The target was a phytocyanin domain-containing protein from Heliantheae.

Target sequence: MANKNLCIFILVATIVAQATWVRSEEFIVGDEKGWDLGIDYTCWLSGKEFHFNDALVFKFKPGKHNVAALPDQASLDSCALDKAIFSLRACGRNTIYLAEGENYLTSSIGDDCKKGLKLIVTAKGPRPEGSEN

Starting minibinder sequence: MPALPPRFLGRYRRYLELADRFIEEGNLEAFERAFRRFQQYWEEETDDDEEQSFLAYLFFRIYRKYRAAKARQEAAEEAPQ

All structures and outcomes described here were computed, and none was measured in an experiment.

The first candidate carried Q52E in the binder's third helix, where Q52 lay against target L88 and R89 and hydrogen-bonded to the R89 backbone. The prediction was that this binder may well bind the target more avidly. E52 kept those contacts and added a salt bridge to R89, so a complementary charge on a side chain of the same length probably explained the gain. Q52E was retained.

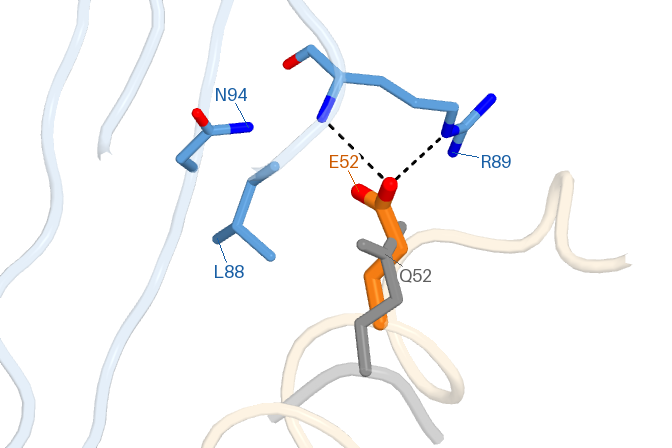
Q52E beside target L88, R89 and N94, with the old side chain in gray, the new one in orange and target residues in blue. Here and below, any dashes link polar atoms that lie close in one sampled model; the text counts only contacts that most of the models share.

Y63F removed the hydroxyl from a third-helix tyrosine that rested on target P71 and I85. The binder bearing it was predicted to stick to the target worse than the best design so far, and the mutation was dropped. F63 touched the same residues, so the local contacts did not explain the decline, although binder Y57 lost a hydrogen bond to the backbone of target I15.

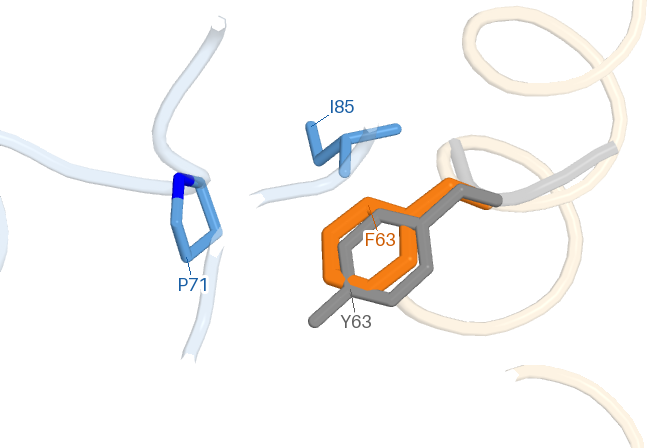
Y63F with target P71 and I85.

Y57S shortened another third-helix tyrosine, which contacted target I15, A19 and Y97 and hydrogen-bonded to the backbones of I15 and A19. In the model, the variant performed worse than the best design so far and was discarded. S57 reached only Y97, and the lost grip on the target's helix may have contributed.

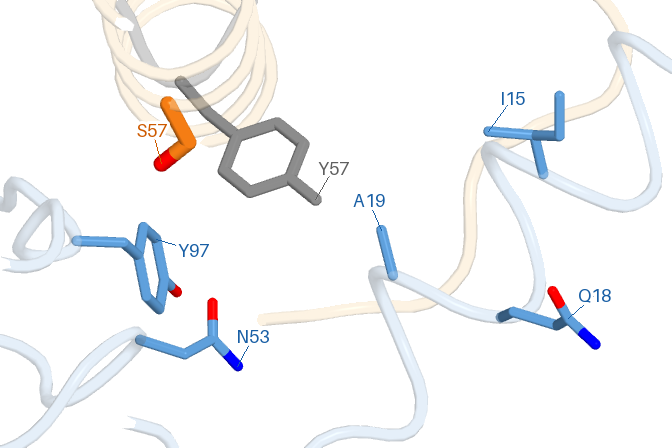
Y57S with target I15, A19 and Y97.

The next candidate changed the same tyrosine by Y57T and added F59L, at a third-helix position that grazed target I85 and F86. There was reason to expect binding neither stronger nor weaker, and neither mutation was kept. L59 remained peripheral, while T57, like serine, touched only Y97. Losing the tyrosine's contacts therefore could not by itself explain the serine result. Threonine's extra methyl group or the accompanying leucine might have compensated.

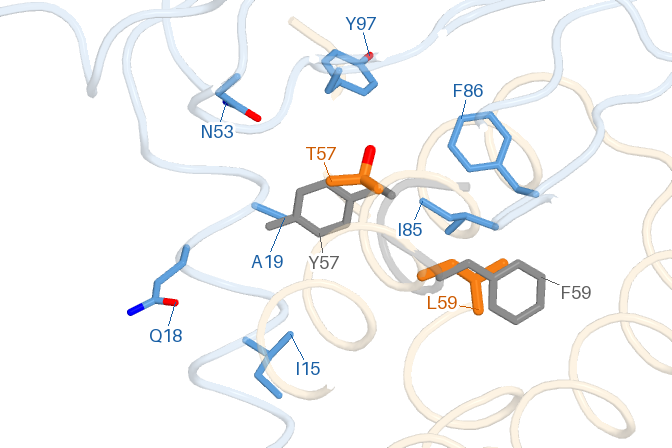
Y57T and F59L with target I15, A19, I85, F86 and Y97.

D48W altered the loop between the binder's second and third helices, where D48 made marginal contact with target R89. This binder was predicted to engage the target far less tightly than the best design so far and was set aside. It could not be reliably placed on the target. Exchanging a small acid for a bulky ring may have disturbed the loop or its attraction to R89.

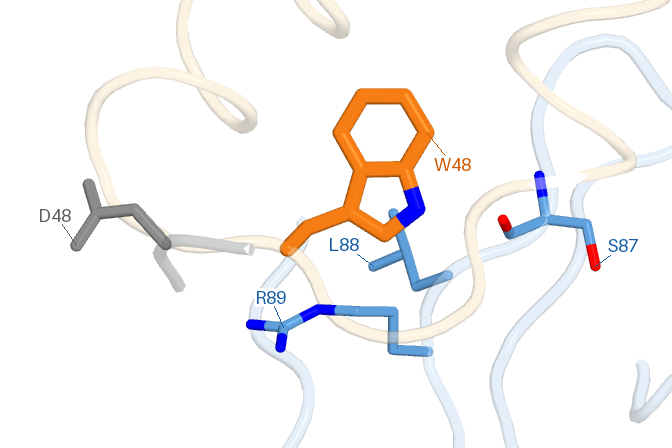
D48W laid onto the earlier design's pose, near target S87, L88 and R89.

W42Q replaced a second-helix tryptophan that lay against target F86 and L88. According to the model, the binder may well bind more avidly with this mutation, which was carried forward. Q42 gave up the hydrophobic contacts and hydrogen-bonded to the backbone of target S87. The exposed backbone of this strand apparently suited a long, polar side chain better than a large ring.

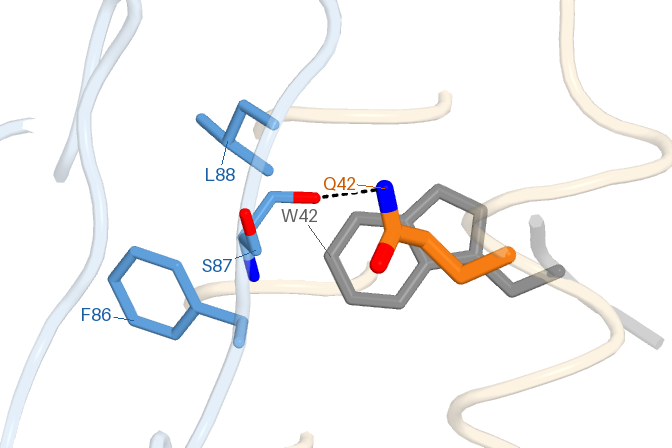
W42Q with target F86, S87 and L88.

L16F and E43D were tested together. In the binder's first helix, L16 touched target I15, and in the second, E43 brushed target S87. The candidate was predicted to stick far worse than the best design so far and was not pursued. Neither new residue held a lasting contact, the binder shifted, and its first helix lost contacts with target I8, V12 and V16. The larger ring may have fitted poorly between the helices, but the two mutations were not separated.

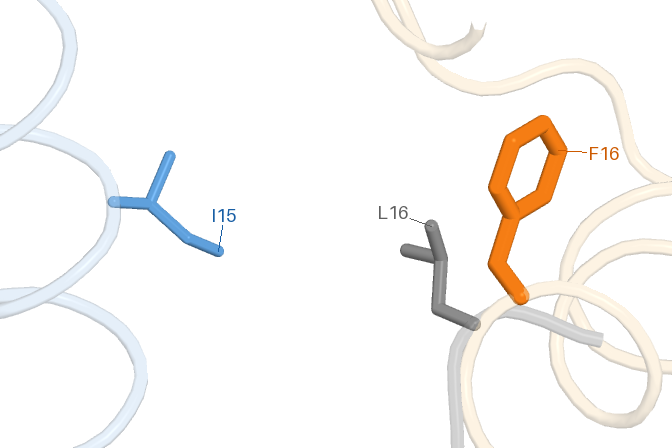
L16F beside target I15.

T46E changed a residue in the binder loop after the second helix that only skimmed target R89. The variant's computed performance fell far below that of the best design so far, and T46 stayed. No dependable binding arrangement emerged. An extra acid near R89 was thus not automatically helpful, possibly because this already acidic loop needed threonine to keep its shape.

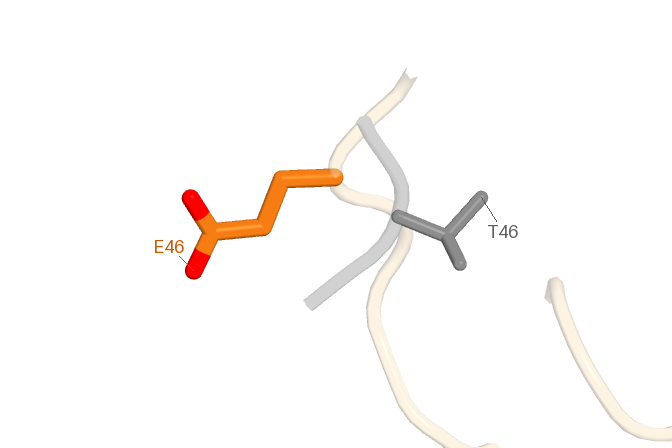
T46E, with no target residue close enough to be drawn.

D47R and E52Y both replaced binder acids facing target R89. The backbone of loop residue D47 hydrogen-bonded to it, while E52 supplied the salt bridge and also touched target L88. Binding was expected to be much weaker, and the pair was rejected. The model found no convincing placement for the binder. Removing negative charge and adding a positive one beside R89 was a plausible cause, though either mutation could have dominated.

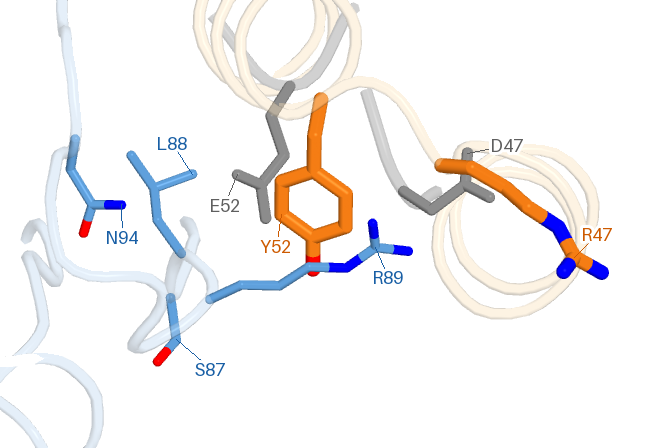
D47R and E52Y with target S87, L88, R89 and N94.

F59L was then tested alone, at a point when binder F59 leaned on target F86. This binder was predicted to engage the target about as tightly as the best design so far, and F59 was left in place. L59 only grazed target I85 and F86, suggesting that the ring contributed little. The hydrogen bond from binder Q42 to target S87 also disappeared without an evident net cost.

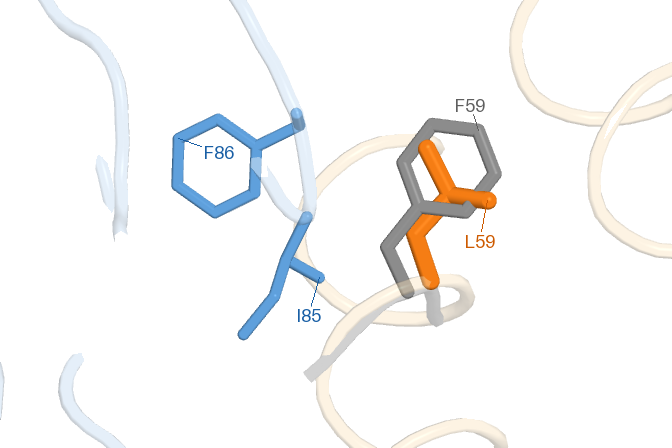
F59L with target I85 and F86.

The following candidate combined D20L and R64K. First-helix D20 lay against target L11, while third-helix R64 touched target A99 and hydrogen-bonded to the backbones of E100 and E102. The model indicated that the pair may well make binding more avid, and both were adopted. L20 gave L11 a hydrophobic partner in place of a charge, whereas K64 merely brushed E100. Binder L4 and R21 also gained hydrogen bonds to target A19 and N5, respectively. The leucine offered a plausible explanation, but its effect was not isolated.

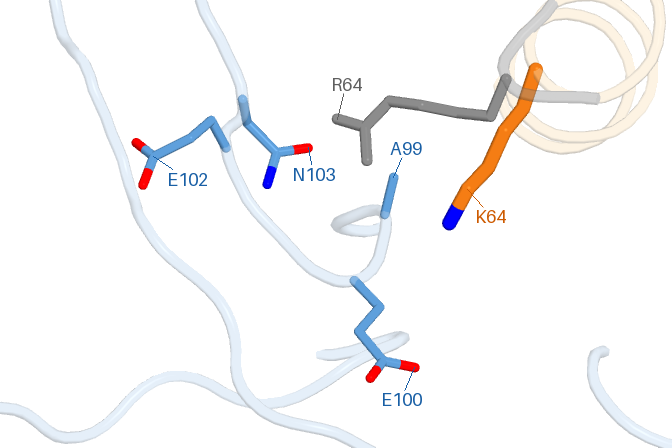
R64K with target A99, E100 and E102.

P5R, in the binder's N-terminal loop, and A19I, in its first helix, changed residues with no persistent target contact. The binder bearing both was predicted to stick better than the best design so far, and both were carried forward. Neither new residue settled against the target, and the backbone hydrogen bond between binder L4 and target A19 was lost. The contacts did not account for the gain.

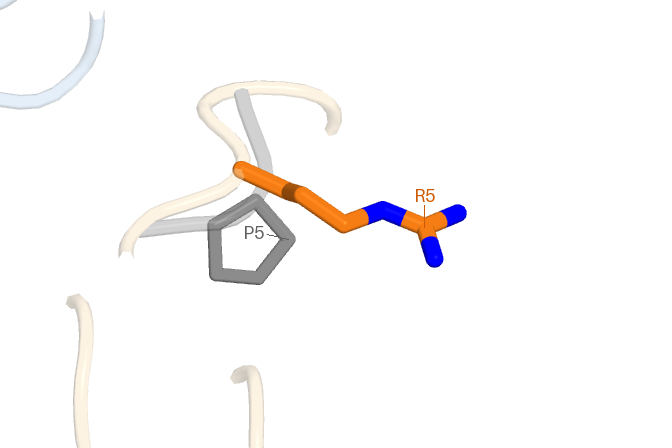
P5R, with no target residue near enough to be shown.

M1P and F35K came next. Binder M1 grazed target V22, R23 and S24, and second-helix F35 grazed target I85. In the model, the variant performed on par with the best design so far and was not adopted. The binder shifted, P1 brushed target V16, and K35 hydrogen-bonded to the backbone of target A84. Gains and losses along the binder's N-terminal region may have offset one another.

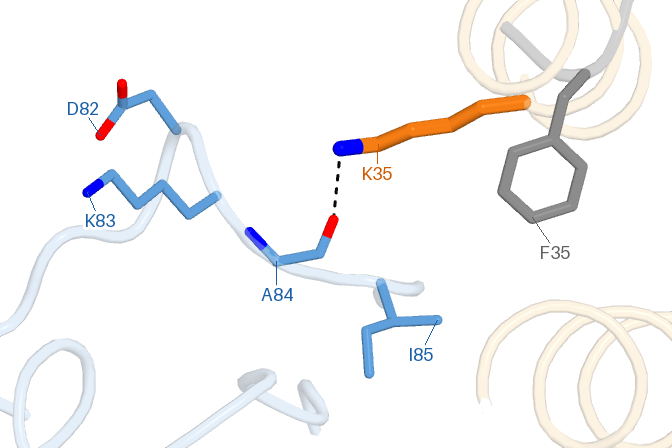
F35K with target D82, K83, A84 and I85.

Q42S shortened the binder glutamine that hydrogen-bonded to the backbone of target S87. There was reason to expect much weaker binding, so Q42 stayed. S42 held no stable contact and was probably too short to reach the strand. Since that bond had also vanished harmlessly with F59L, the glutamine's length may have mattered beyond the bond itself.

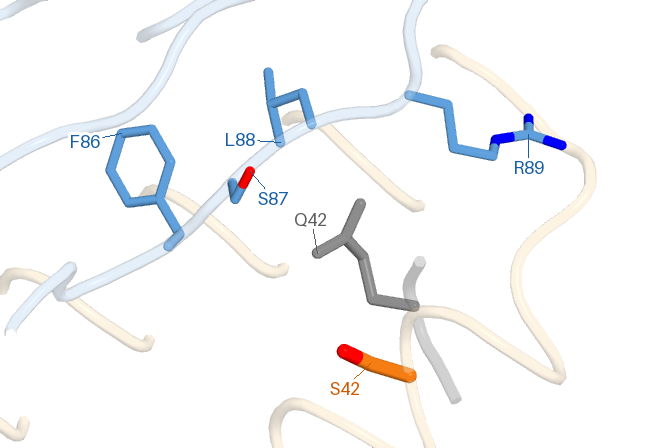
Q42S with target F86, S87, L88 and R89.

E52D kept the charge but shortened the binder side chain that touched target L88 and formed the salt bridge and backbone hydrogen bond with R89. This binder was predicted to engage the target less tightly than the best design so far and was dropped. D52 made only glancing contact with both residues. Together with Q52E, this suggested that the position needed reach as well as negative charge.

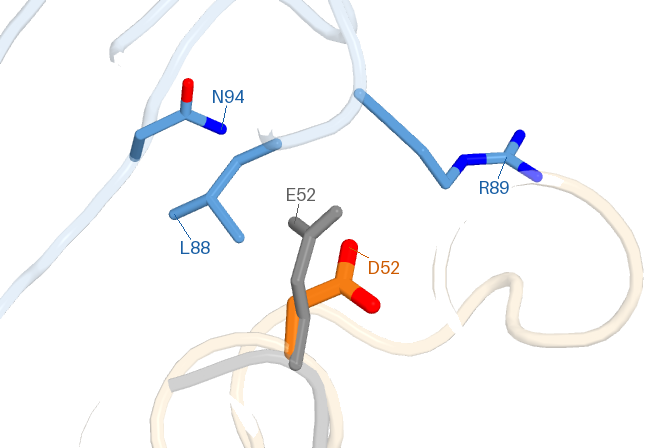
E52D with target L88, R89 and N94.

E32R reversed the charge of a second-helix residue that had no regular target contact. The prediction was that the binder may well bind far less avidly, and the mutation was discarded. R32 hydrogen-bonded to the backbone of target D82 and lay against K83, but the binder moved, losing contacts from its L4 and L9 to target V16, A19 and Y97. That displacement, or a positive charge beside K83, may have outweighed the new bond.

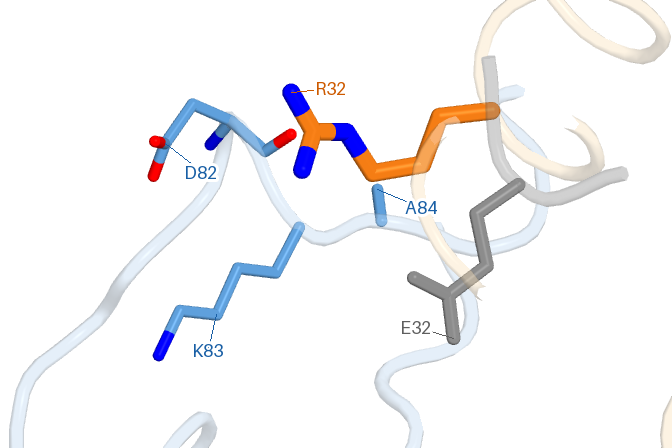
E32R near target D82, K83 and A84, with the old binder laid onto the new pose.

Q39G and E43L both altered the second helix, where Q39 hydrogen-bonded to the backbones of target A84 and I85 and E43 lightly touched target S87. The candidate was predicted to stick far worse than the best design so far and was set aside. L43 settled against target F86 and L88, but G39 lost its hold, and binder Q42 no longer bonded to S87. The added hydrophobic contact apparently could not offset the lost bonds or glycine's tendency to loosen a helix, although neither mutation was tested alone.

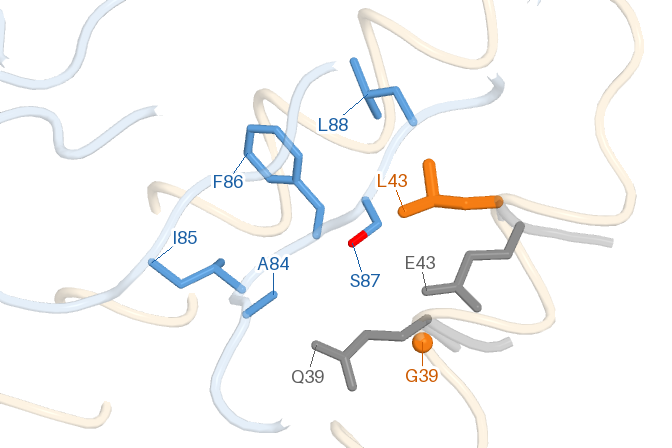
Q39G and E43L with target A84, I85, F86, S87 and L88.

P2Q and Q42T replaced a binder loop proline resting on target T20 and the glutamine bonded to target S87. The variant's predicted performance was far below that of the best design so far, and neither mutation was kept. Both new residues lacked lasting contacts. The result resembled that of Q42S, consistent with a short side chain being inadequate at position 42, though P2Q may also have contributed.

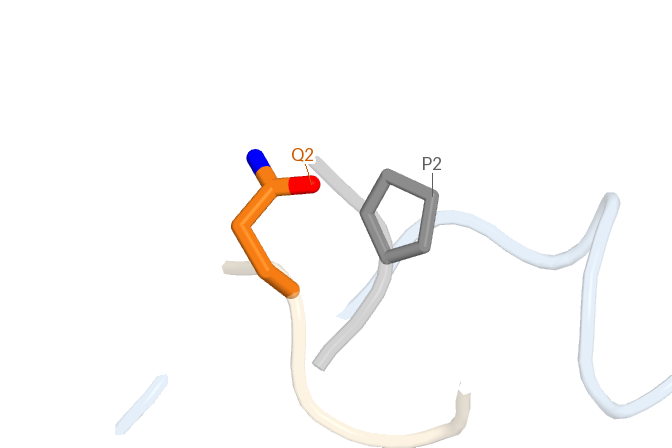
P2Q, with the old binder laid onto the new pose and no target residue close enough to be drawn.

F60L reduced a third-helix side chain nestled among target A69, I85, F86 and A99. Binding was expected to be neither stronger nor weaker, and F60 was retained. L60 lost A69 but kept the other partners, suggesting that this patch needed hydrophobic bulk more than an aromatic ring.

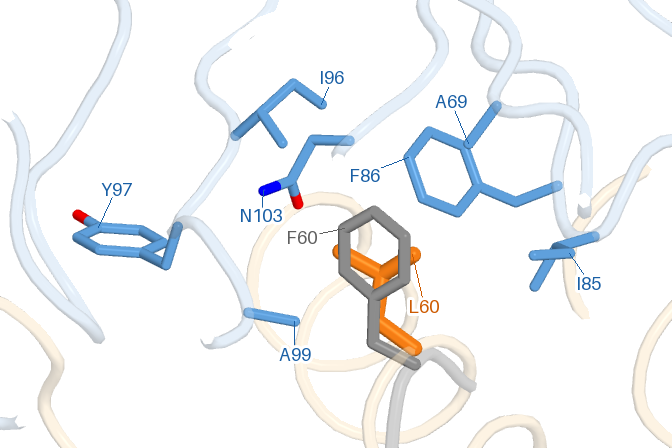
F60L with target A69, I85, F86 and A99.

The best design overall carried P5R, A19I, D20L, W42Q, Q52E and R64K. It was predicted to bind far better than the starting design, with a confidently modelled interface.

Final sequence: MPALRPRFLGRYRRYLELILRFIEEGNLEAFERAFRRFQQYQEEETDDDEEESFLAYLFFRIYKKYRAAKARQEAAEEAPQ

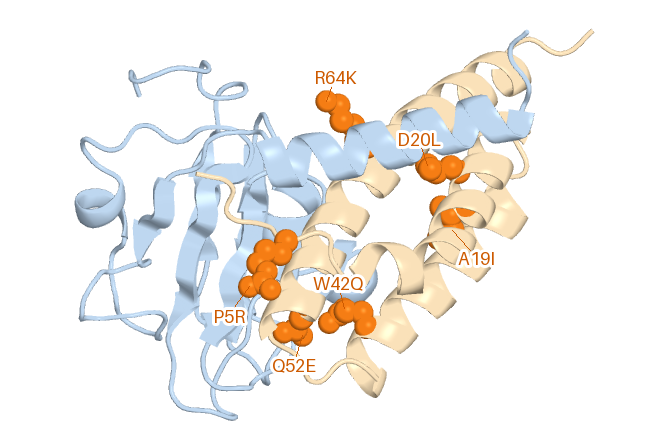
The final complex, with the target in pale blue, the binder in pale orange and side chains that differ from the start as orange spheres.

Overall, the predictions favored a binder whose third helix carried most of the interface. Position 52 was best served by glutamate, which had both the charge and the length to pair with target R89. Position 60 accepted phenylalanine or leucine against target I85, F86 and A99, and position 59 also tolerated either. Tyrosine was preferred to phenylalanine at 63, beside target P71 and I85, and to serine at 57, beside target I15 and A19, although threonine at 57 was tolerated alongside F59L.

On the binder's second helix, the predictions favored long, polar side chains facing the backbone of target A84 to S87: glutamine at 42 and probably at 39. On the first helix, L9, L16 and L20 met the hydrophobic target residues V16, V12 and L11, though support for leucine at 16 and 20 came only from paired mutations. The changes to avoid were shortening binder positions 42 or 52, placing arginine at 32, and disturbing loop residues 46 to 48 near target R89. New contacts alone did not ensure better predicted binding, particularly when they shifted the binder or came at the expense of established ones.